# Nanobody substitutions against a Gram-positive-type DNA polymerase III alpha subunit

The target is DNA polymerase III subunit alpha, Gram-positive type, from Bacteria candidate phyla, possibly a single domain of it.

Target sequence: MPLPNLSFTVLDTETTGFIPRTNRVIEFASLRIEEGKIVDRFEELIAIPKNDVPPVIQVLTRIRPEALAGKPIFEECKKQILEKIGADTMIVGQNVSFDIKMLKGEGMDLSDRPWIDTSMLASLVFPELASYSLSYVSTVLT

Starting nanobody, numbered sequentially along the chain: QVQLVESGGGLVQVGGSLRLSCVVSGSIGEIFGMGWYRQAPGKRREMVADIYSNGRENYAGSVKGRFTISRDNAKKTSYLQMNNVKPEDTGVYYCRLSSERTYWGQGTQVTVSS

All structures and binding outcomes here are computed predictions, not measurements.

## 1. G33T and Y52E

The starting design is the first template. Its Gly33 (CDR1) forms a backbone hydrogen bond to target Asp40, and its Tyr52 (CDR2) rests against target Arg32, Val39 and Asp40.

The pair is predicted to diminish binding sharply, and no reliable complex emerges. Replacing a ring with a carboxylate near Asp40 may be responsible, although the substitutions are not separated.

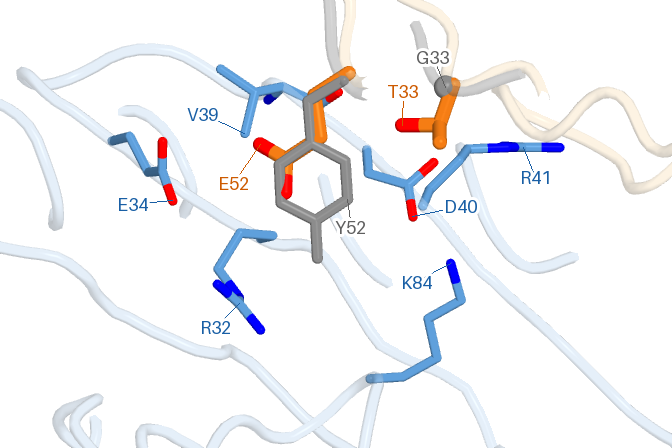
Y52E and G33T on the template's pose, with old side chains gray, new ones orange and target residues, including Arg32, Val39 and Asp40, blue. Here and below, any dashes link polar atoms that lie close in one sampled model; some don't hold up in repeat predictions, and the text doesn't count them.

## 2. F32Y and R56L

Binder Phe32 (CDR1) lies against target Ile38 and Asp40. Binder Arg56 (CDR2) forms a salt bridge with target Glu34 but also approaches the like-charged Arg32.

The candidate ranks far lower, with an uncertain binding mode. The added hydroxyl may fit poorly, or leucine may forfeit a useful charge.

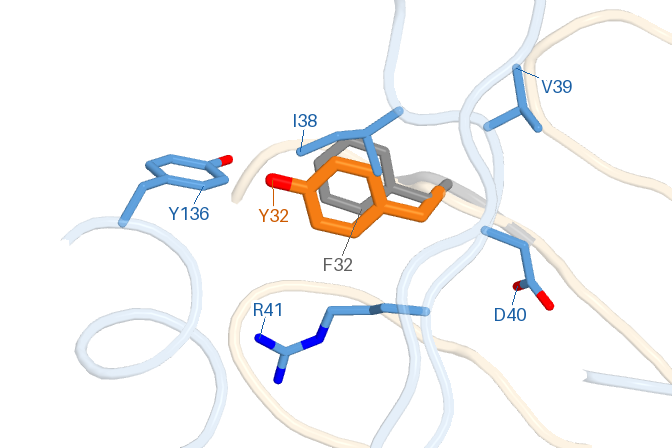
F32Y on the template's pose, near target Ile38 and Asp40.

## 3. G33N and Y52F

These substitutions replace binder Gly33, whose backbone bonds to target Asp40, and Tyr52, which covers target Arg32, Val39 and Asp40.

The predicted effect is neutral, so the template stays. Asn33 hydrogen-bonds to and touches Asp40, while Phe52 keeps Val39 and Asp40 but loses Arg32. A gain and a loss may cancel.

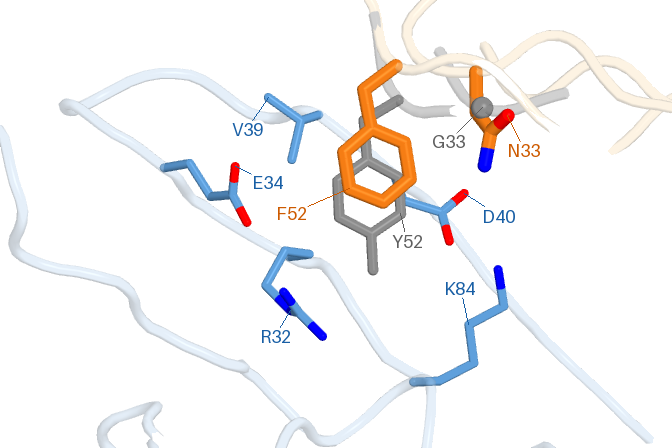
Y52F and G33N near target Arg32, Val39 and Asp40.

## 4. Y52F and S53D

This candidate removes the hydroxyl from binder Tyr52 and replaces Ser53 (CDR2), whose backbone hydrogen-bonds to that of target Val39.

It is expected to be a much weaker binder and has no dependable placement. Since Phe52 is tolerated in candidate 3, suspicion falls on Asp53, a charge beside the nonpolar Val39 and near the acidic Asp40.

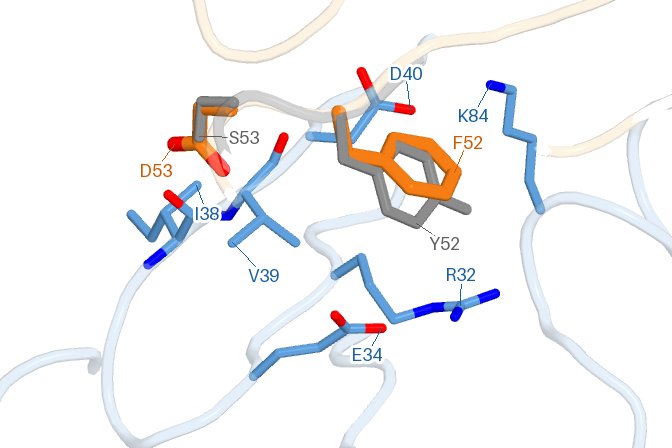
Y52F and S53D on the template's pose, near target Ile38, Val39 and Asp40.

## 5. S98D

Binder Ser98 (CDR3) hydrogen-bonds to target Asp40 and touches Arg41.

The predicted effect is strongly negative, leaving the complex ill-defined. Aspartate probably turns a hydrogen bond into repulsion between two carboxylates.

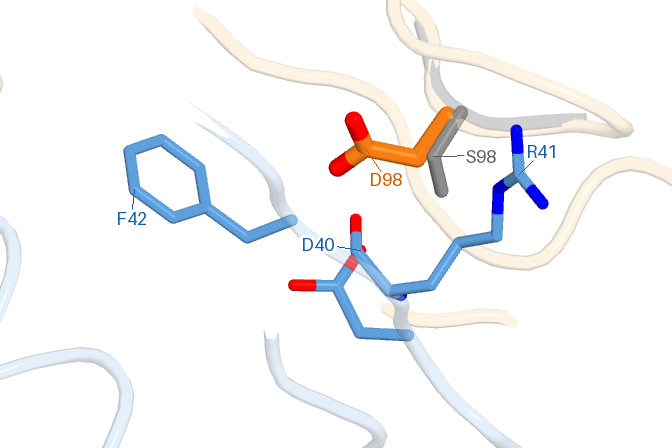
S98D on the template's pose, near target Asp40, Arg41 and Phe42.

## 6. E100I

Binder Glu100 (CDR3) hydrogen-bonds to target Arg41 through its backbone.

The candidate ranks far lower and does not dock convincingly. That bond alone does not explain the result, since isoleucine has the same backbone groups. Lost attraction to Arg41 or an altered loop shape may contribute.

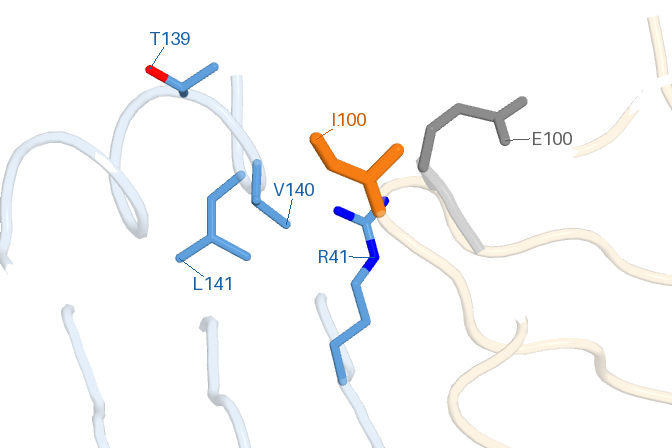
E100I on the template's pose, near target Arg41, Val140 and Leu141.

## 7. Y52F and T102D

Binder Tyr52, over target Val39 and Asp40, changes together with Thr102 (CDR3), which makes side-chain and backbone hydrogen bonds to target Glu43.

The pair is predicted to diminish binding greatly, with no trustworthy geometry. Asp102 is the likelier cause, because it would set a negative charge against Glu43.

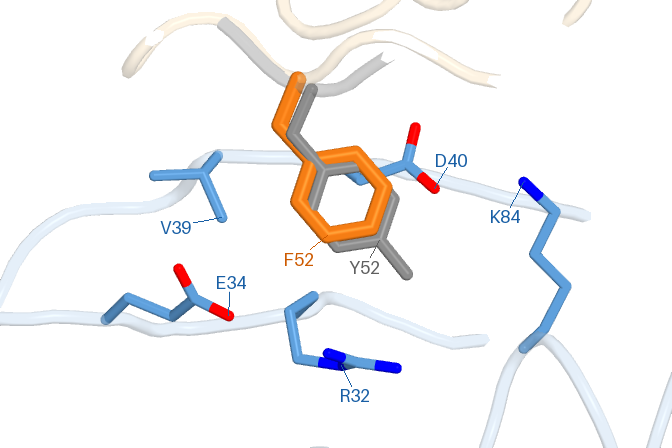
Y52F near target Arg32, Val39 and Asp40.

## 8. G33W and R56Y

Aromatic residues replace binder Gly33, bonded to target Asp40, and Arg56, paired with target Glu34.

A much weaker binder is expected, and its position is unresolved. Tryptophan may crowd the space that glycine leaves, while tyrosine cannot form the salt bridge. Either could account for the drop.

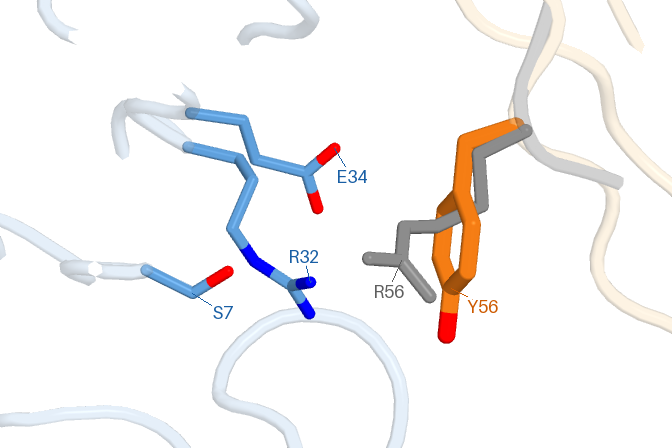
R56Y on the template's pose, near target Arg32 and Glu34.

## 9. S98H and R101L

In CDR3, Ser98 bonds to target Asp40 and touches Arg41, while Arg101 only grazes target Arg41 and Glu43.

The predicted effect is strongly negative, and no credible interface forms. Histidine may be too bulky for the serine's place, though losing the positive charge near Glu43 could also matter.

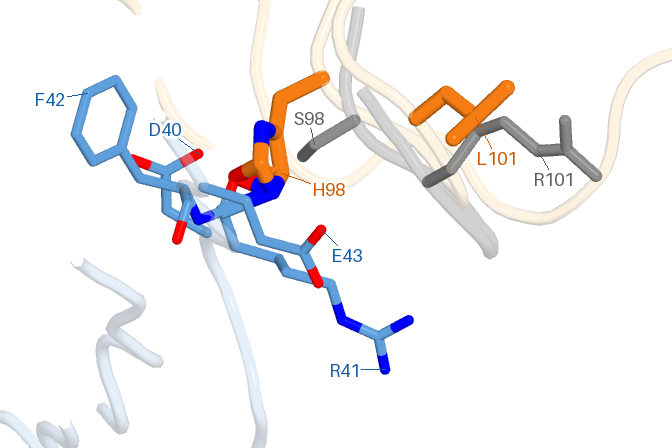
S98H and R101L near target Asp40, Arg41 and Glu43.

## 10. G33T and S53L

Binder Gly33 and Ser53 both engage the target through their backbones, at Asp40 and Val39 respectively.

The pair is predicted to boost binding greatly and becomes the template. Thr33 hydrogen-bonds to Asp40, and Leu53 keeps the backbone bond while adding nonpolar contact with Val39. Elsewhere, binder Arg96 loses its salt bridge to Asp40 and its bond to the Arg41 backbone, but also escapes the like-charged target Lys84.

Both new side chains appear to suit their partners, and neither can take sole credit. Thr33's presence here points to Glu52 as the likelier problem in candidate 1.

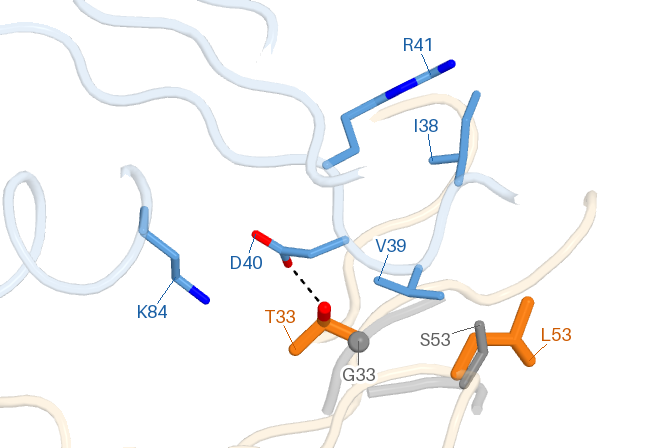
G33T and S53L near target Val39, Asp40 and Arg41.

## 11. Y52W

In the new template, binder Tyr52 still lies against target Arg32, Val39 and Asp40.

The candidate ranks higher and is carried forward. Trp52 keeps all these contacts and adds a hydrogen bond to Asp40, so the indole probably helps by combining a broad ring with a donor group. Binder Thr33 also gains a bond to the target Arg41 backbone. The improvement comes even though binder Asn54 and Arg56 lose target Glu34 and binder Asp50 now sits close to the like-charged Asp40.

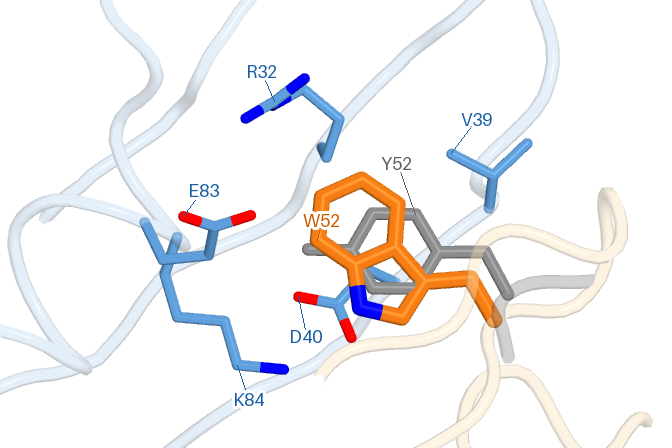
Y52W near target Arg32, Val39 and Asp40.

## 12. N58Y and R96S

Binder Asn58 (CDR2) has no persistent target contact, and Arg96 (CDR3) now hydrogen-bonds to the backbone of target Glu43.

This candidate is expected to be a stronger binder and takes over as the template. Tyr58 settles against Gln80 and Glu83 on a target helix, while Ser96 makes no lasting contact. In the binder framework, Arg44 gains contact with target Lys71 and Ile73, and Arg45 recovers a salt bridge to target Glu44. The ring may extend the interface, and the smaller serine may let the surfaces close, but their shares are unknown.

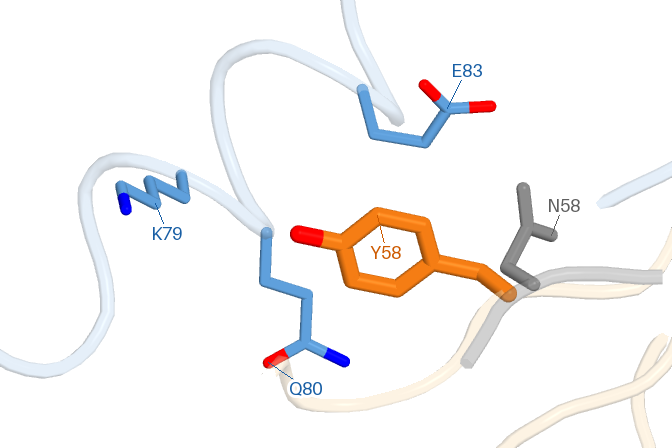
N58Y near target Lys79, Gln80 and Glu83.

## 13. L53G

Binder Leu53 holds target Val39 through both a backbone hydrogen bond and side-chain contact.

The substitution is predicted to diminish binding severely, and the docking becomes unreliable. Glycine removes the nonpolar contact and may loosen a backbone that both serine and leucine keep in place.

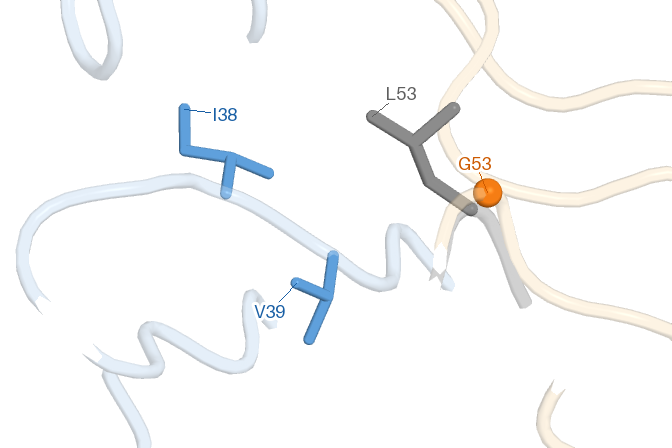
L53G on the template's pose, near target Ile38 and Val39.

## 14. T33L and Y58W

Binder Thr33 hydrogen-bonds to target Asp40 and the Arg41 backbone, and Tyr58 leans on target Gln80 and Glu83.

The candidate ranks far lower, without a well-defined complex. Leucine lacks a polar group for Asp40, and tryptophan may fit the helix poorly. The two effects cannot be distinguished.

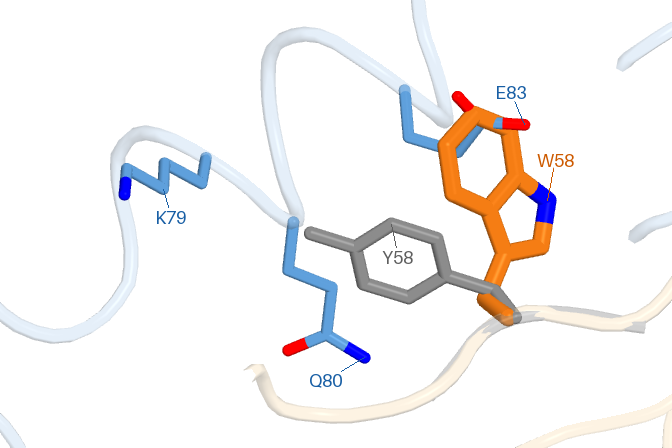
Y58W on the template's pose, near target Lys79, Gln80 and Glu83.

## 15. T33G and Y58N

Binder Thr33, bonded to target Asp40 and Arg41, and Tyr58, against target Gln80 and Glu83, both return to their starting identities.

The predicted effect is strongly negative, and no convincing pose remains. Losing the hydroxyl and the ring together probably weakens the hold on both strand and helix, suggesting that at least one matters in this template.

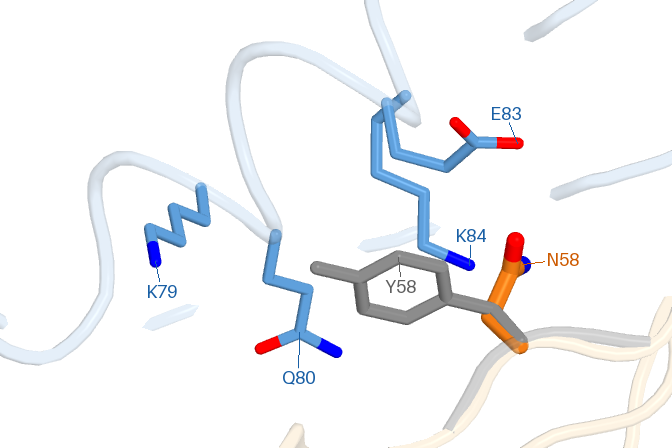
Y58N on the template's pose, near target Gln80, Glu83 and Lys84.

## Final design and target preferences

Candidate 12 is the best overall and carries G33T, Y52W, S53L, N58Y and R96S. It ranks far higher than the start, and its interface is predicted with confidence.

Final sequence: QVQLVESGGGLVQVGGSLRLSCVVSGSIGEIFTMGWYRQAPGKRREMVADIWLNGREYYAGSVKGRFTISRDNAKKTSYLQMNNVKPEDTGVYYCSLSSERTYWGQGTQVTVSS

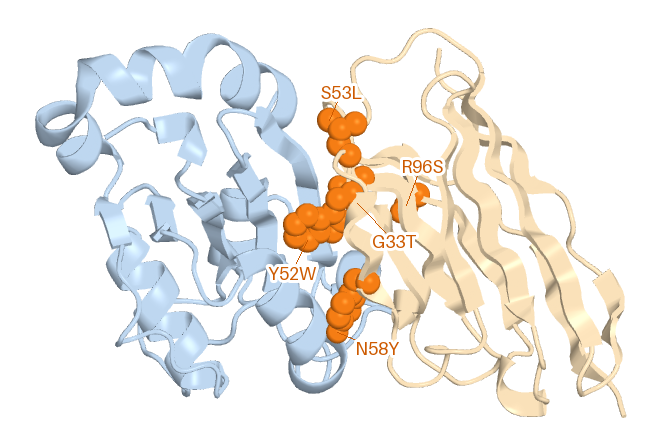
The final complex, with the target pale blue, the binder pale orange and side chains that differ from the start as orange spheres.

The modelled interface centers on the target strand from Ile38 to Glu44. Along it, the predictions favor a small hydrogen-bonding side chain at binder position 33, an aromatic ring with a donor at 52, and a nonpolar side chain at 53 against Val39. They also favor keeping Phe32 against Ile38, and the small hydroxyl residues Ser98 and Thr102 facing Arg41 and Glu43. Glu100 appears worth retaining, although the final contacts do not show why.

On the target helix, the favored design places Tyr58 against Gln80 and Glu83, accompanied by a small residue at 96. Binder Arg44, Arg45, Asp50 and Arg56 supply salt bridges to target Glu76, Glu44, Lys84 and Glu83, respectively.

The predictions argue against aspartate at binder position 98 and glycine at 53. Paired substitutions suggest, less firmly, avoiding acidic residues at 52, 53 and 102, large hydrophobic residues at 33, and added bulk at 98.